# An antibody Fv against an acyl carrier protein

A glutamate in a target loop stood at the centre of this site, surrounded by basic and nonpolar side chains of the antibody's heavy chain. The target was an acyl carrier protein from Streptomycetaceae. Every structure and binding effect here was computed, not measured.

Target sequence: MSIDNEAVEERVLRIVAAALRAAPGEDTPGPDTDLWSVGLDSLGSVSLMVGLEDEFGVEFPDSMLDRKTFSTVRSISEAIRSLVGSTVDQ

Starting antibody: VH: EVQLVQSGAEVKKPGASVKVSCKASGYTFTRPPVHWVRQAPGQGLEWIGYIHTKFSVTTYRRKFQGRVTMTADTSTSTVYMELSSLRSEDTAVYYCARLPILNKPDDYWGQGTLVTVSS VL: DVQVTQSPSSLSASVGDRVTITCRSSQSLVNVFGRNLLSWYLHKPGKAPQLLIYEASKRASGVPDRFSGSGSGTDFTLTISSLQPEDFATYYCQQSIKLPYTFGQGTKVEIK

Modelled complex:
């Protein structure tokens, strides 16, 4: 099994763009761009969390529901890969 | 233990509405989505839609769009599915369920609610 | 919509028999992580459905070893290695790669 990091980040970016309510073809944030500084707000973060859980078929644990985890495309992608790589082991 | 307990059987006339409840216990209600699935007599299982209960975000199968409404009451840990403009074809057993996801593979089902639509 | 089709629609078998049910999808069920989003359920009249297999080949909690799943992409198989009296039921495959989620038409396993 191989996880395509570019495919994960591309899907994350699409969901982030929707949560930021960006027009199609407008600026896309880089992987380390602070999403809160470019327009992510409380309502957008709900849309983002729900969209990510639906797209990837995961549930974020409460310990990950923080501003830092959802601050960049990279941090979101890392969180998702961690959840998928961590099966129900406890 | 995780339980989903549904409201009792209903008999309705065509054109009416039905509202089925699904009460959750034994897990954090506000996190996983609740799915609704039905089975008409002599037919297979049919997915209706789901609700993300924390913010009441819903997705419905297209054939039910406009007739189905799913809501959640976090204070009572209860999800509702309301189906309007009932037809005889809506006669079915309706299930609420938590379906498996990649990092939580267990399923949980309500006991089912028979809705009978007859004139 | 993604269509999943089971074969056979029904079968008759005896206790101890090996039973094989197939499920074919109209498109690949492989997600971005390489996981196959195909589940198998057992359903008896008057009871809720019960998950047997998730991700094509992983047994759900509490499911006996006689149940196994295999396949990838578009072609999947549920195998019951030695049928028991409690296994007479209707079996459904279900895809969760795309909305709307869809179930196969079901395979009824009857006592011979």

Numbering runs sequentially along each chain, and antibody residues are marked heavy or light.

That glutamate, target Glu59, formed salt bridges with heavy Arg98 and Lys104, while heavy Ile101, Leu102 and Asn103 lay along its loop. Heavy Arg31 paired with target Glu53 and Asp62, and CDR-H2 covered the target's helical residues from Val46 to Asp54. Light Val32 and Phe33 occupied a largely hydrophobic patch around target Phe56. Each step was compared with the template, the best design up to that point.

## Step 1

Histidine in place of light Val32 ranked worse. Valine had rested against target Ala7, Val8, Arg11 and Phe56. Histidine added hydrogen bonds to target Arg11 and Glu55 but left Ala7 and Val8, suggesting that the polar gains did not repay the lost hydrophobic packing.

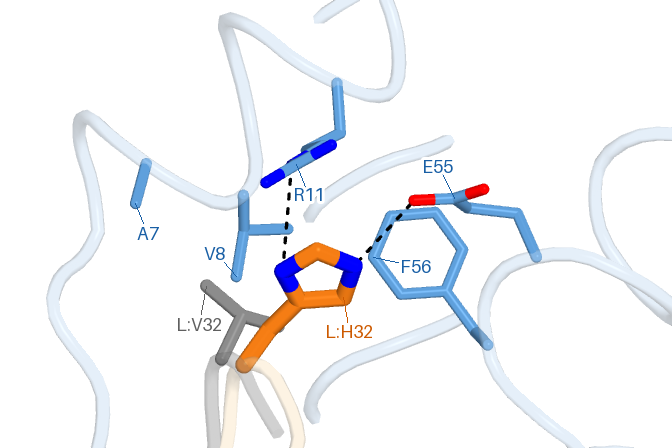
Histidine (orange) in place of light Val32 (gray), with target Ala7, Val8, Arg11, Glu55 and Phe56 in blue. The close-ups each come from a single predicted structure, whose polar contacts are dashed; the text follows the consensus of the predictions, so the two can differ.

## Step 2

Arginine in place of heavy Pro32 was predicted to destabilize the complex greatly. Proline had only grazed target Glu59, and the variant could not be placed reliably. So slight a contact does not explain the loss, although proline's rigid ring may have helped shape CDR-H1.

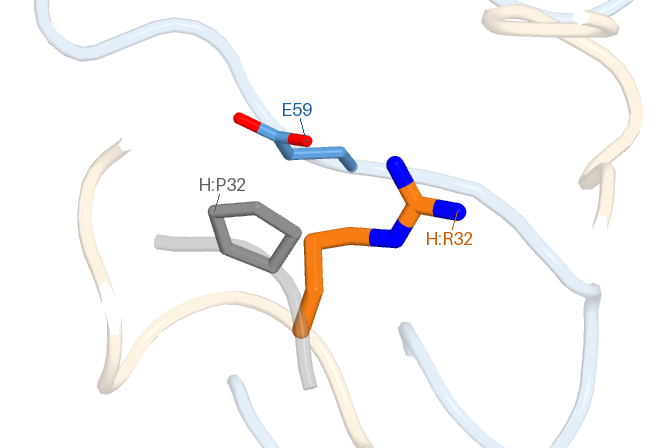
Arginine in place of heavy Pro32, beside target Glu59.

## Step 3

With isoleucine in place of heavy Val57, asparagine in place of heavy Leu102 and serine in place of heavy Lys104, the design ranked far worse. The original residues had touched target Val50, Gly57 and Val84, and the lysine had paired with Glu59. No dependable binding geometry emerged, and the blame could not be divided.

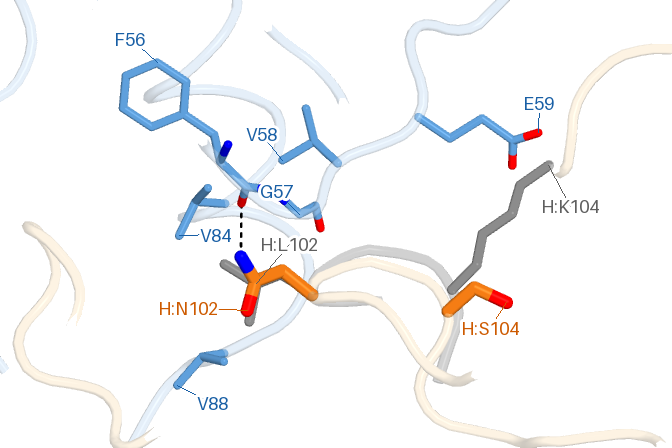
Asparagine in place of heavy Leu102 and serine in place of heavy Lys104, near target Gly57, Glu59 and Val84.

## Step 4

Leucine in place of heavy Phe55, phenylalanine in place of heavy Leu102 and glutamine in place of heavy Asn103 together ranked far worse. In the template, heavy Phe55 covered target Val46 and Met49, while the other two hydrogen-bonded to the target backbone at Gly57 and Glu59. Each substitution kept the polarity but altered the shape, which may have spoiled the fit; the model was too uncertain to show how.

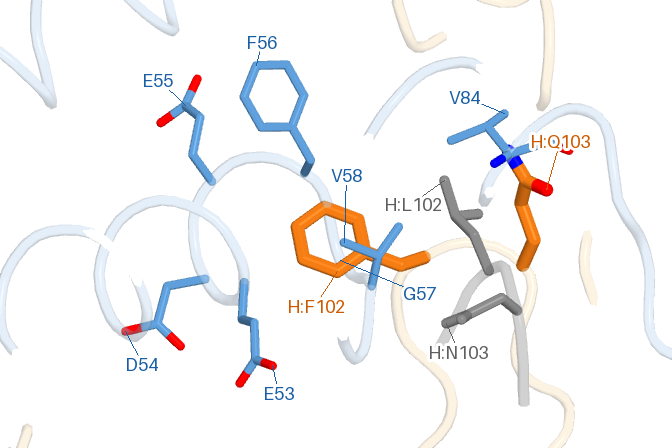
Phenylalanine in place of heavy Leu102 and glutamine in place of heavy Asn103, overlaid on the template's pose near target Gly57, Val58 and Val84.

## Step 5

On its own, asparagine in place of heavy Leu102 was predicted to destabilize the complex strongly. It kept the backbone bond to target Gly57 and the contact with Val84, and added a hydrogen bond to the Phe56 backbone. However, it stopped packing against Gly57, light Val32 left target Val8, and heavy Asp106 came close to target Glu59. Poorer packing and repulsion between the acids plausibly outweighed the new bond.

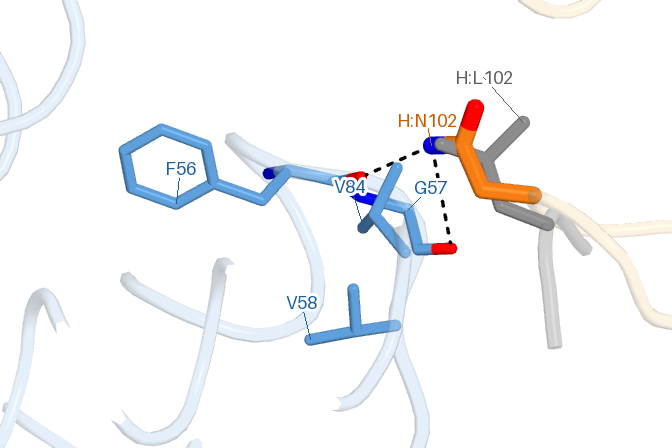
Asparagine in place of heavy Leu102, with target Phe56, Gly57, Val58 and Val84.

## Step 6

Threonine in place of heavy Leu102, threonine in place of heavy Pro105 and tryptophan in place of light Arg35 ranked far worse. Both the leucine and the arginine had engaged target Val84, whereas the proline merely brushed Val88. Disturbing the hold around Val84 was one possible cause, but the variant had no trustworthy placement.

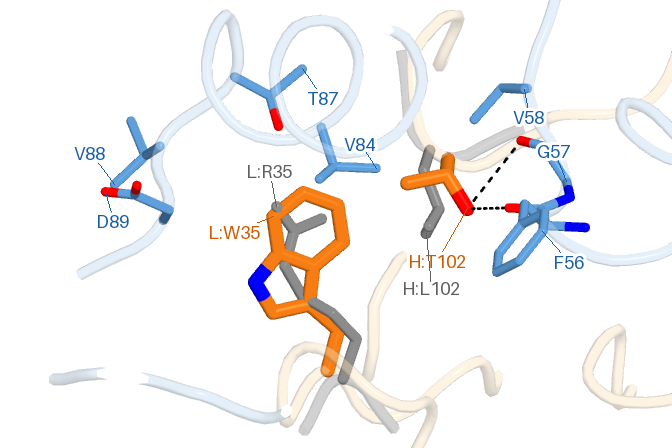
Threonine in place of heavy Leu102 and tryptophan in place of light Arg35, near target Gly57, Val84 and Thr87.

## Step 7

Combining tyrosine in place of heavy Phe55, leucine in place of heavy Pro105 and alanine in place of light Val32 was predicted to destabilize the complex. Tyrosine still covered target Val46 and Met49, and leucine made no lasting contact. Alanine reached only target Arg11, giving up Ala7, Val8 and Phe56. That loss echoed step 1, although its effect was not isolated here.

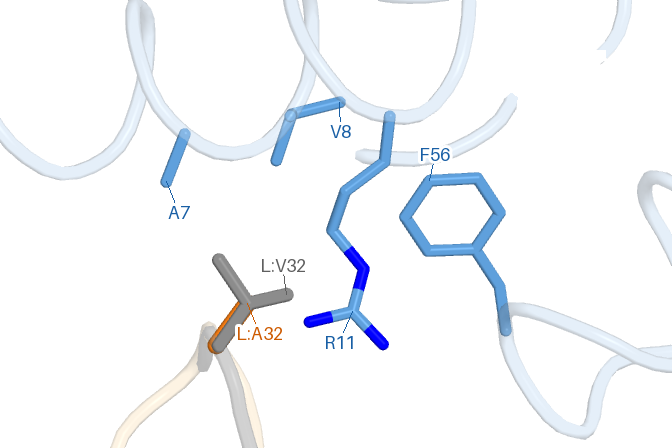
Alanine in place of light Val32, with target Ala7, Val8, Arg11 and Phe56.

## Step 8

Phenylalanine in place of heavy His52, aspartate in place of heavy Asn103 and glutamate in place of light Arg35 ranked far worse. The old residues had hydrogen-bonded to target Asp54 and to the backbone of Glu59 and Val84, respectively. The new arrangement was unresolved, but removing hydrogen-bond donors and adding negative charge probably suited this acidic surface poorly.

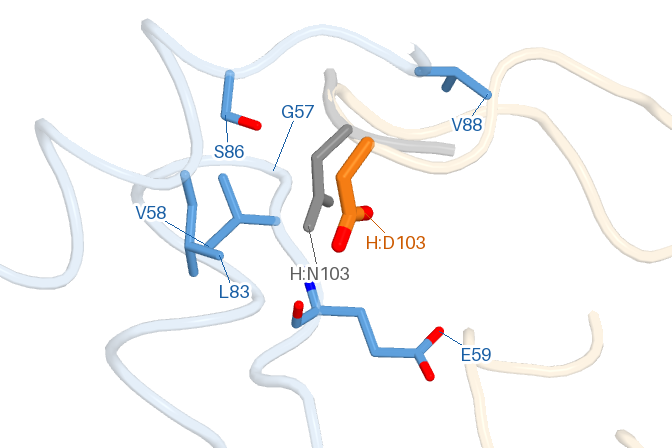
Aspartate in place of heavy Asn103, overlaid on the template's pose near target Val58, Glu59 and Leu83.

## Step 9

Lysine in place of heavy Arg31, methionine in place of heavy Pro32 and tryptophan in place of light Phe33 were predicted to destabilize the complex severely. The arginine had bridged target Glu53 and Asp62, and the phenylalanine had nestled among target Ile3, Val8, Phe56, Ile80 and Val84. Lysine lacks arginine's broad bonding group and tryptophan needs more room, but without a reliable model either explanation remained a guess.

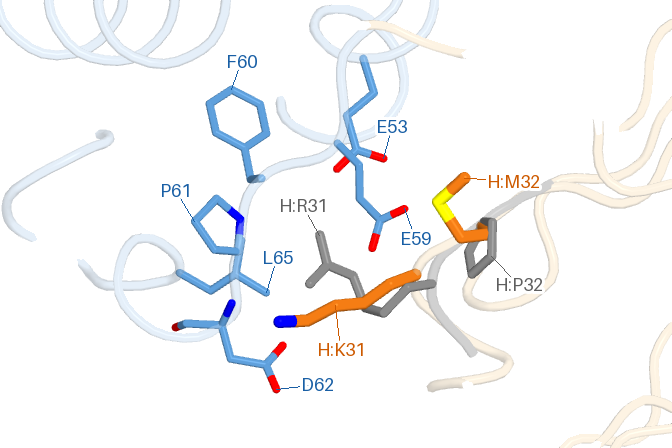
Lysine in place of heavy Arg31 and methionine in place of heavy Pro32, overlaid on the template's pose near target Glu53, Glu59 and Asp62.

## Step 10

Arginine in place of heavy Pro33, threonine in place of heavy Ile101 and asparagine in place of heavy Leu102 ranked better, and all three entered the template.

The proline had made no lasting contact, but arginine formed salt bridges with target Glu53 and Asp54 and a hydrogen bond to the Val50 backbone. Its neighbours rearranged: heavy Arg31 switched from target Glu53 to Glu59, and heavy His52 from target Asp54 to Glu53. Threonine retained target Val58 and Glu59 but lost Gly57. Asparagine hydrogen-bonded to the target backbone at Phe56 and Gly57, and through its own backbone to Thr87.

The same asparagine had fared badly alone in step 5, so its setting evidently mattered. A positive charge beside the helix's acids was a plausible source of the gain, though it was never tested separately.

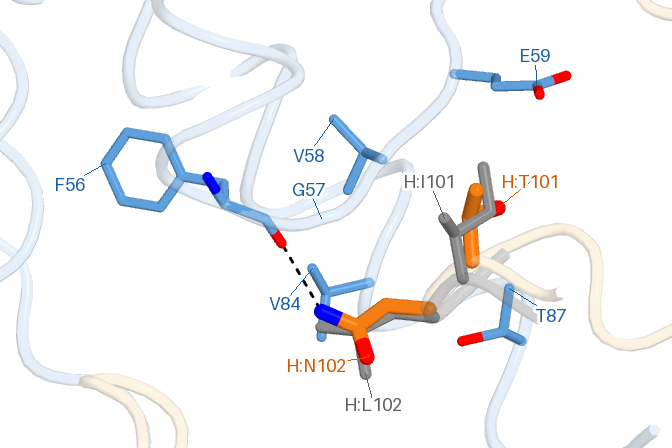
Asparagine in place of heavy Leu102 and threonine in place of heavy Ile101, along target Phe56 to Glu59, Val84 and Thr87.

## Step 11

Serine in place of heavy Phe29, arginine in place of heavy Pro32 and glutamate in place of heavy Asp106 left the ranking about the same and were not kept. Only the arginine engaged the target, pairing with Asp62. Its tolerance here, unlike in step 2, may have reflected the new template or the accompanying substitutions.

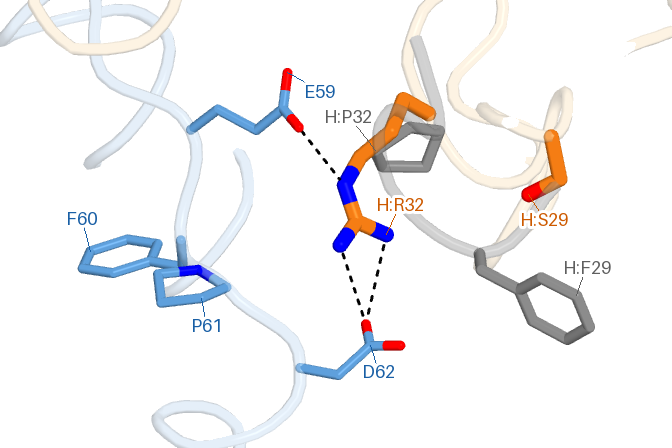
Arginine in place of heavy Pro32 and serine in place of heavy Phe29, with target Glu59 to Asp62.

## Step 12

Isoleucine in place of light Val30 made little predicted difference, so the template stood. Neither side chain touched the target consistently, which presumably left the extra carbon nothing to contribute.

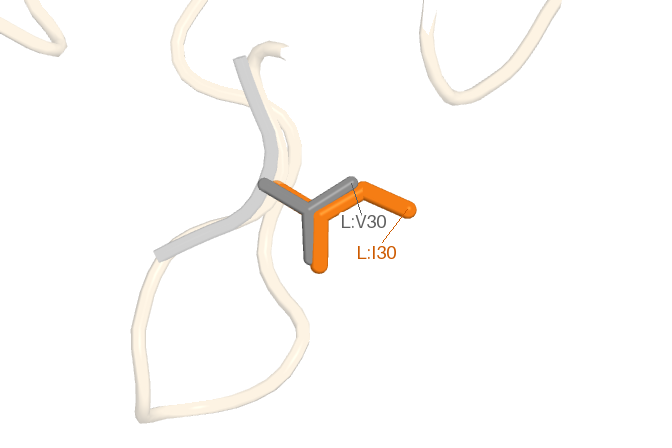
Isoleucine in place of light Val30, with no target residue near enough to draw.

## Step 13

Glycine in place of heavy Tyr50 was predicted to destabilize the complex. The hydrogen bond to target Asp54 disappeared, and heavy Arg33 no longer lay against target Glu53. The tyrosine may therefore have both held the target and braced the arginine.

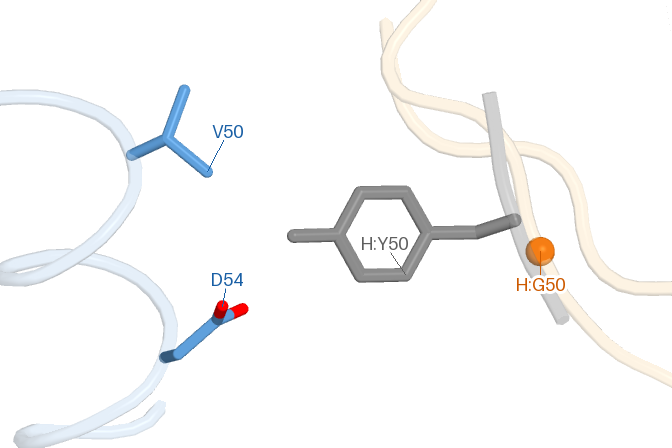
Glycine in place of heavy Tyr50, with target Val50 and Asp54.

## Step 14

Isoleucine in place of heavy Val57, serine in place of heavy Lys104 and glutamate in place of heavy Asp106 ranked about level with the template, which was retained. Isoleucine reached target Val46 as well as Val50, but serine only skimmed Glu59, and heavy Thr101 lost target Val58. The glutamate found no steady partner. Small gains and losses may have cancelled.

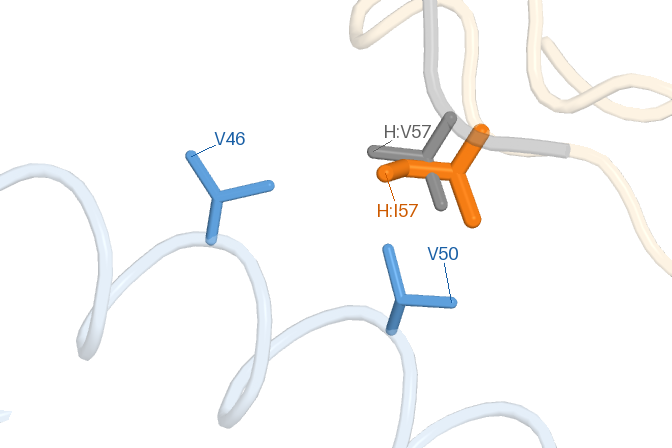
Isoleucine in place of heavy Val57, with target Val46 and Val50.

## Step 15

With arginine in place of heavy Pro32, glycine in place of heavy Ser56 and isoleucine in place of light Val30, the ranking hardly moved, and nothing was carried forward. The new arginine paired with target Glu59 while heavy Arg31 moved from that acid to target Asp62, apparently an exchange of partners with little net benefit. The other two positions stayed clear of the target.

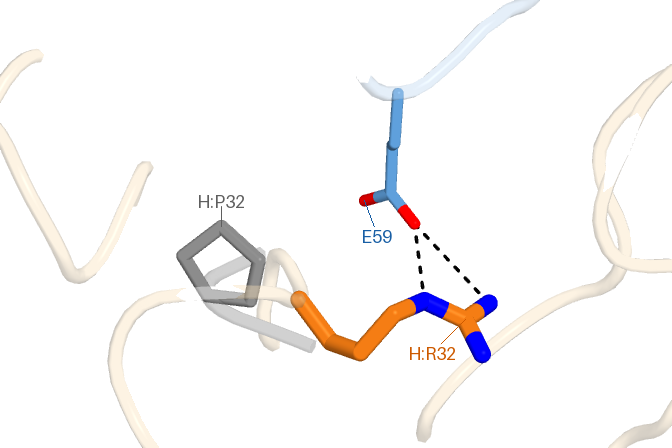
Arginine in place of heavy Pro32, next to target Glu59.

## Step 16

Alanine in place of light Leu37 was predicted to stabilize the complex and joined the template. Neither residue made steady contact with the target. Elsewhere, heavy Asn102 gained a hydrogen bond to the backbone of target Gly57, and light Phe33 lost target Val8. The smaller side chain may have let nearby loops settle differently, but the contacts did not establish a cause.

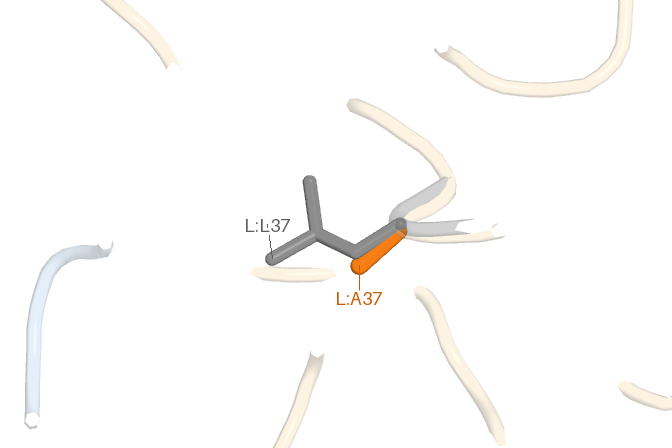
Alanine in place of light Leu37, with no target residue close enough to show.

## Step 17

Tyrosine in place of heavy Lys104 ranked about the same and was not adopted. It still lay against target Glu59 but could not form lysine's salt bridge. That charge pair seemed dispensable, perhaps because heavy Arg31 also engaged the acid.

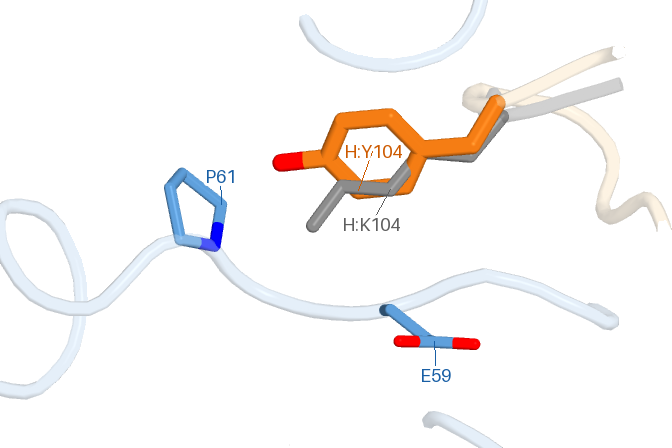
Tyrosine in place of heavy Lys104, with target Glu59 and Pro61.

## Step 18

Serine in place of heavy Thr101, glutamate in place of heavy Asn102 and tyrosine in place of light Leu99 left predicted stability essentially unchanged, and the template remained. Serine hydrogen-bonded to target Glu59 but left Val58. Glutamate kept the backbone pairing with target Gly57 without asparagine's side-chain bonds, and tyrosine, like leucine, rested on target Asp54. Light Phe33 gained target Val58 while heavy Lys104 lost its salt bridge, consistent with a roughly even trade.

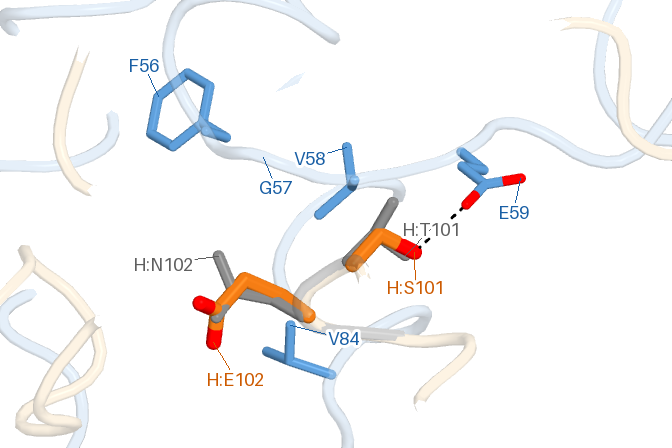
Glutamate in place of heavy Asn102 and serine in place of heavy Thr101, with target Phe56 to Glu59 and Val84.

## The resulting design

The best design came from step 16 and ranked far better than the start, with a confidently modelled interface. Its new residues were heavy Arg33, Thr101 and Asn102, and light Ala37.

Final sequence: VH: EVQLVQSGAEVKKPGASVKVSCKASGYTFTRPRVHWVRQAPGQGLEWIGYIHTKFSVTTYRRKFQGRVTMTADTSTSTVYMELSSLRSEDTAVYYCARLPTNNKPDDYWGQGTLVTVSS VL: DVQVTQSPSSLSASVGDRVTITCRSSQSLVNVFGRNALSWYLHKPGKAPQLLIYEASKRASGVPDRFSGSGSGTDFTLTISSLQPEDFATYYCQQSIKLPYTFGQGTKVEIK

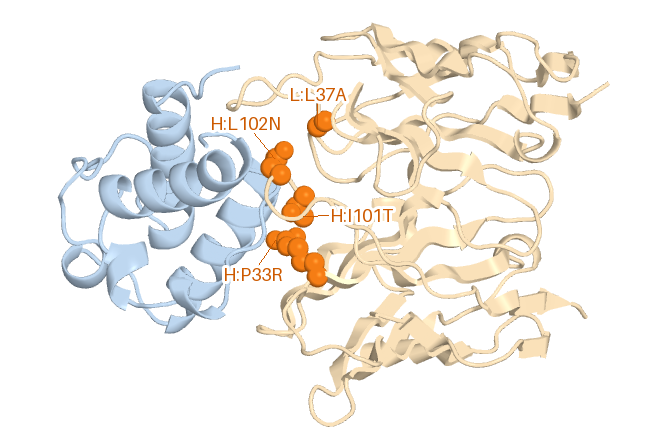
The whole final complex, with the target pale blue, the antibody pale orange and the side chains that differ from the start as orange spheres.

## What this target wants from a binder

The predictions favored positive charges and hydrogen-bond donors facing the target's acids: heavy Arg33, Tyr50 and His52 at target Glu53 and Asp54, heavy Arg31 at target Glu59, and heavy Lys54 at target Asp62. Along the target backbone from Phe56 to Glu59, the best design used compact polar side chains at heavy 101 to 103, although asparagine at 102 succeeded only alongside other substitutions. Heavy 101, 102 and 104 tolerated some variation in the final setting.

Nonpolar side chains flanked this polar centre. Heavy Phe55 and Val57 covered the target helix around Val50, while light Val32 and Phe33 filled the patch around target Phe56. Away from direct contact, alanine was favored over leucine at light 37.

The predictions argued against histidine at light 32 and against stripping away heavy Tyr50. Less certainly, because the substitutions came in groups, they also argued against acids at heavy 103 and light 35, and against shrinking light Val32 or enlarging light Phe33.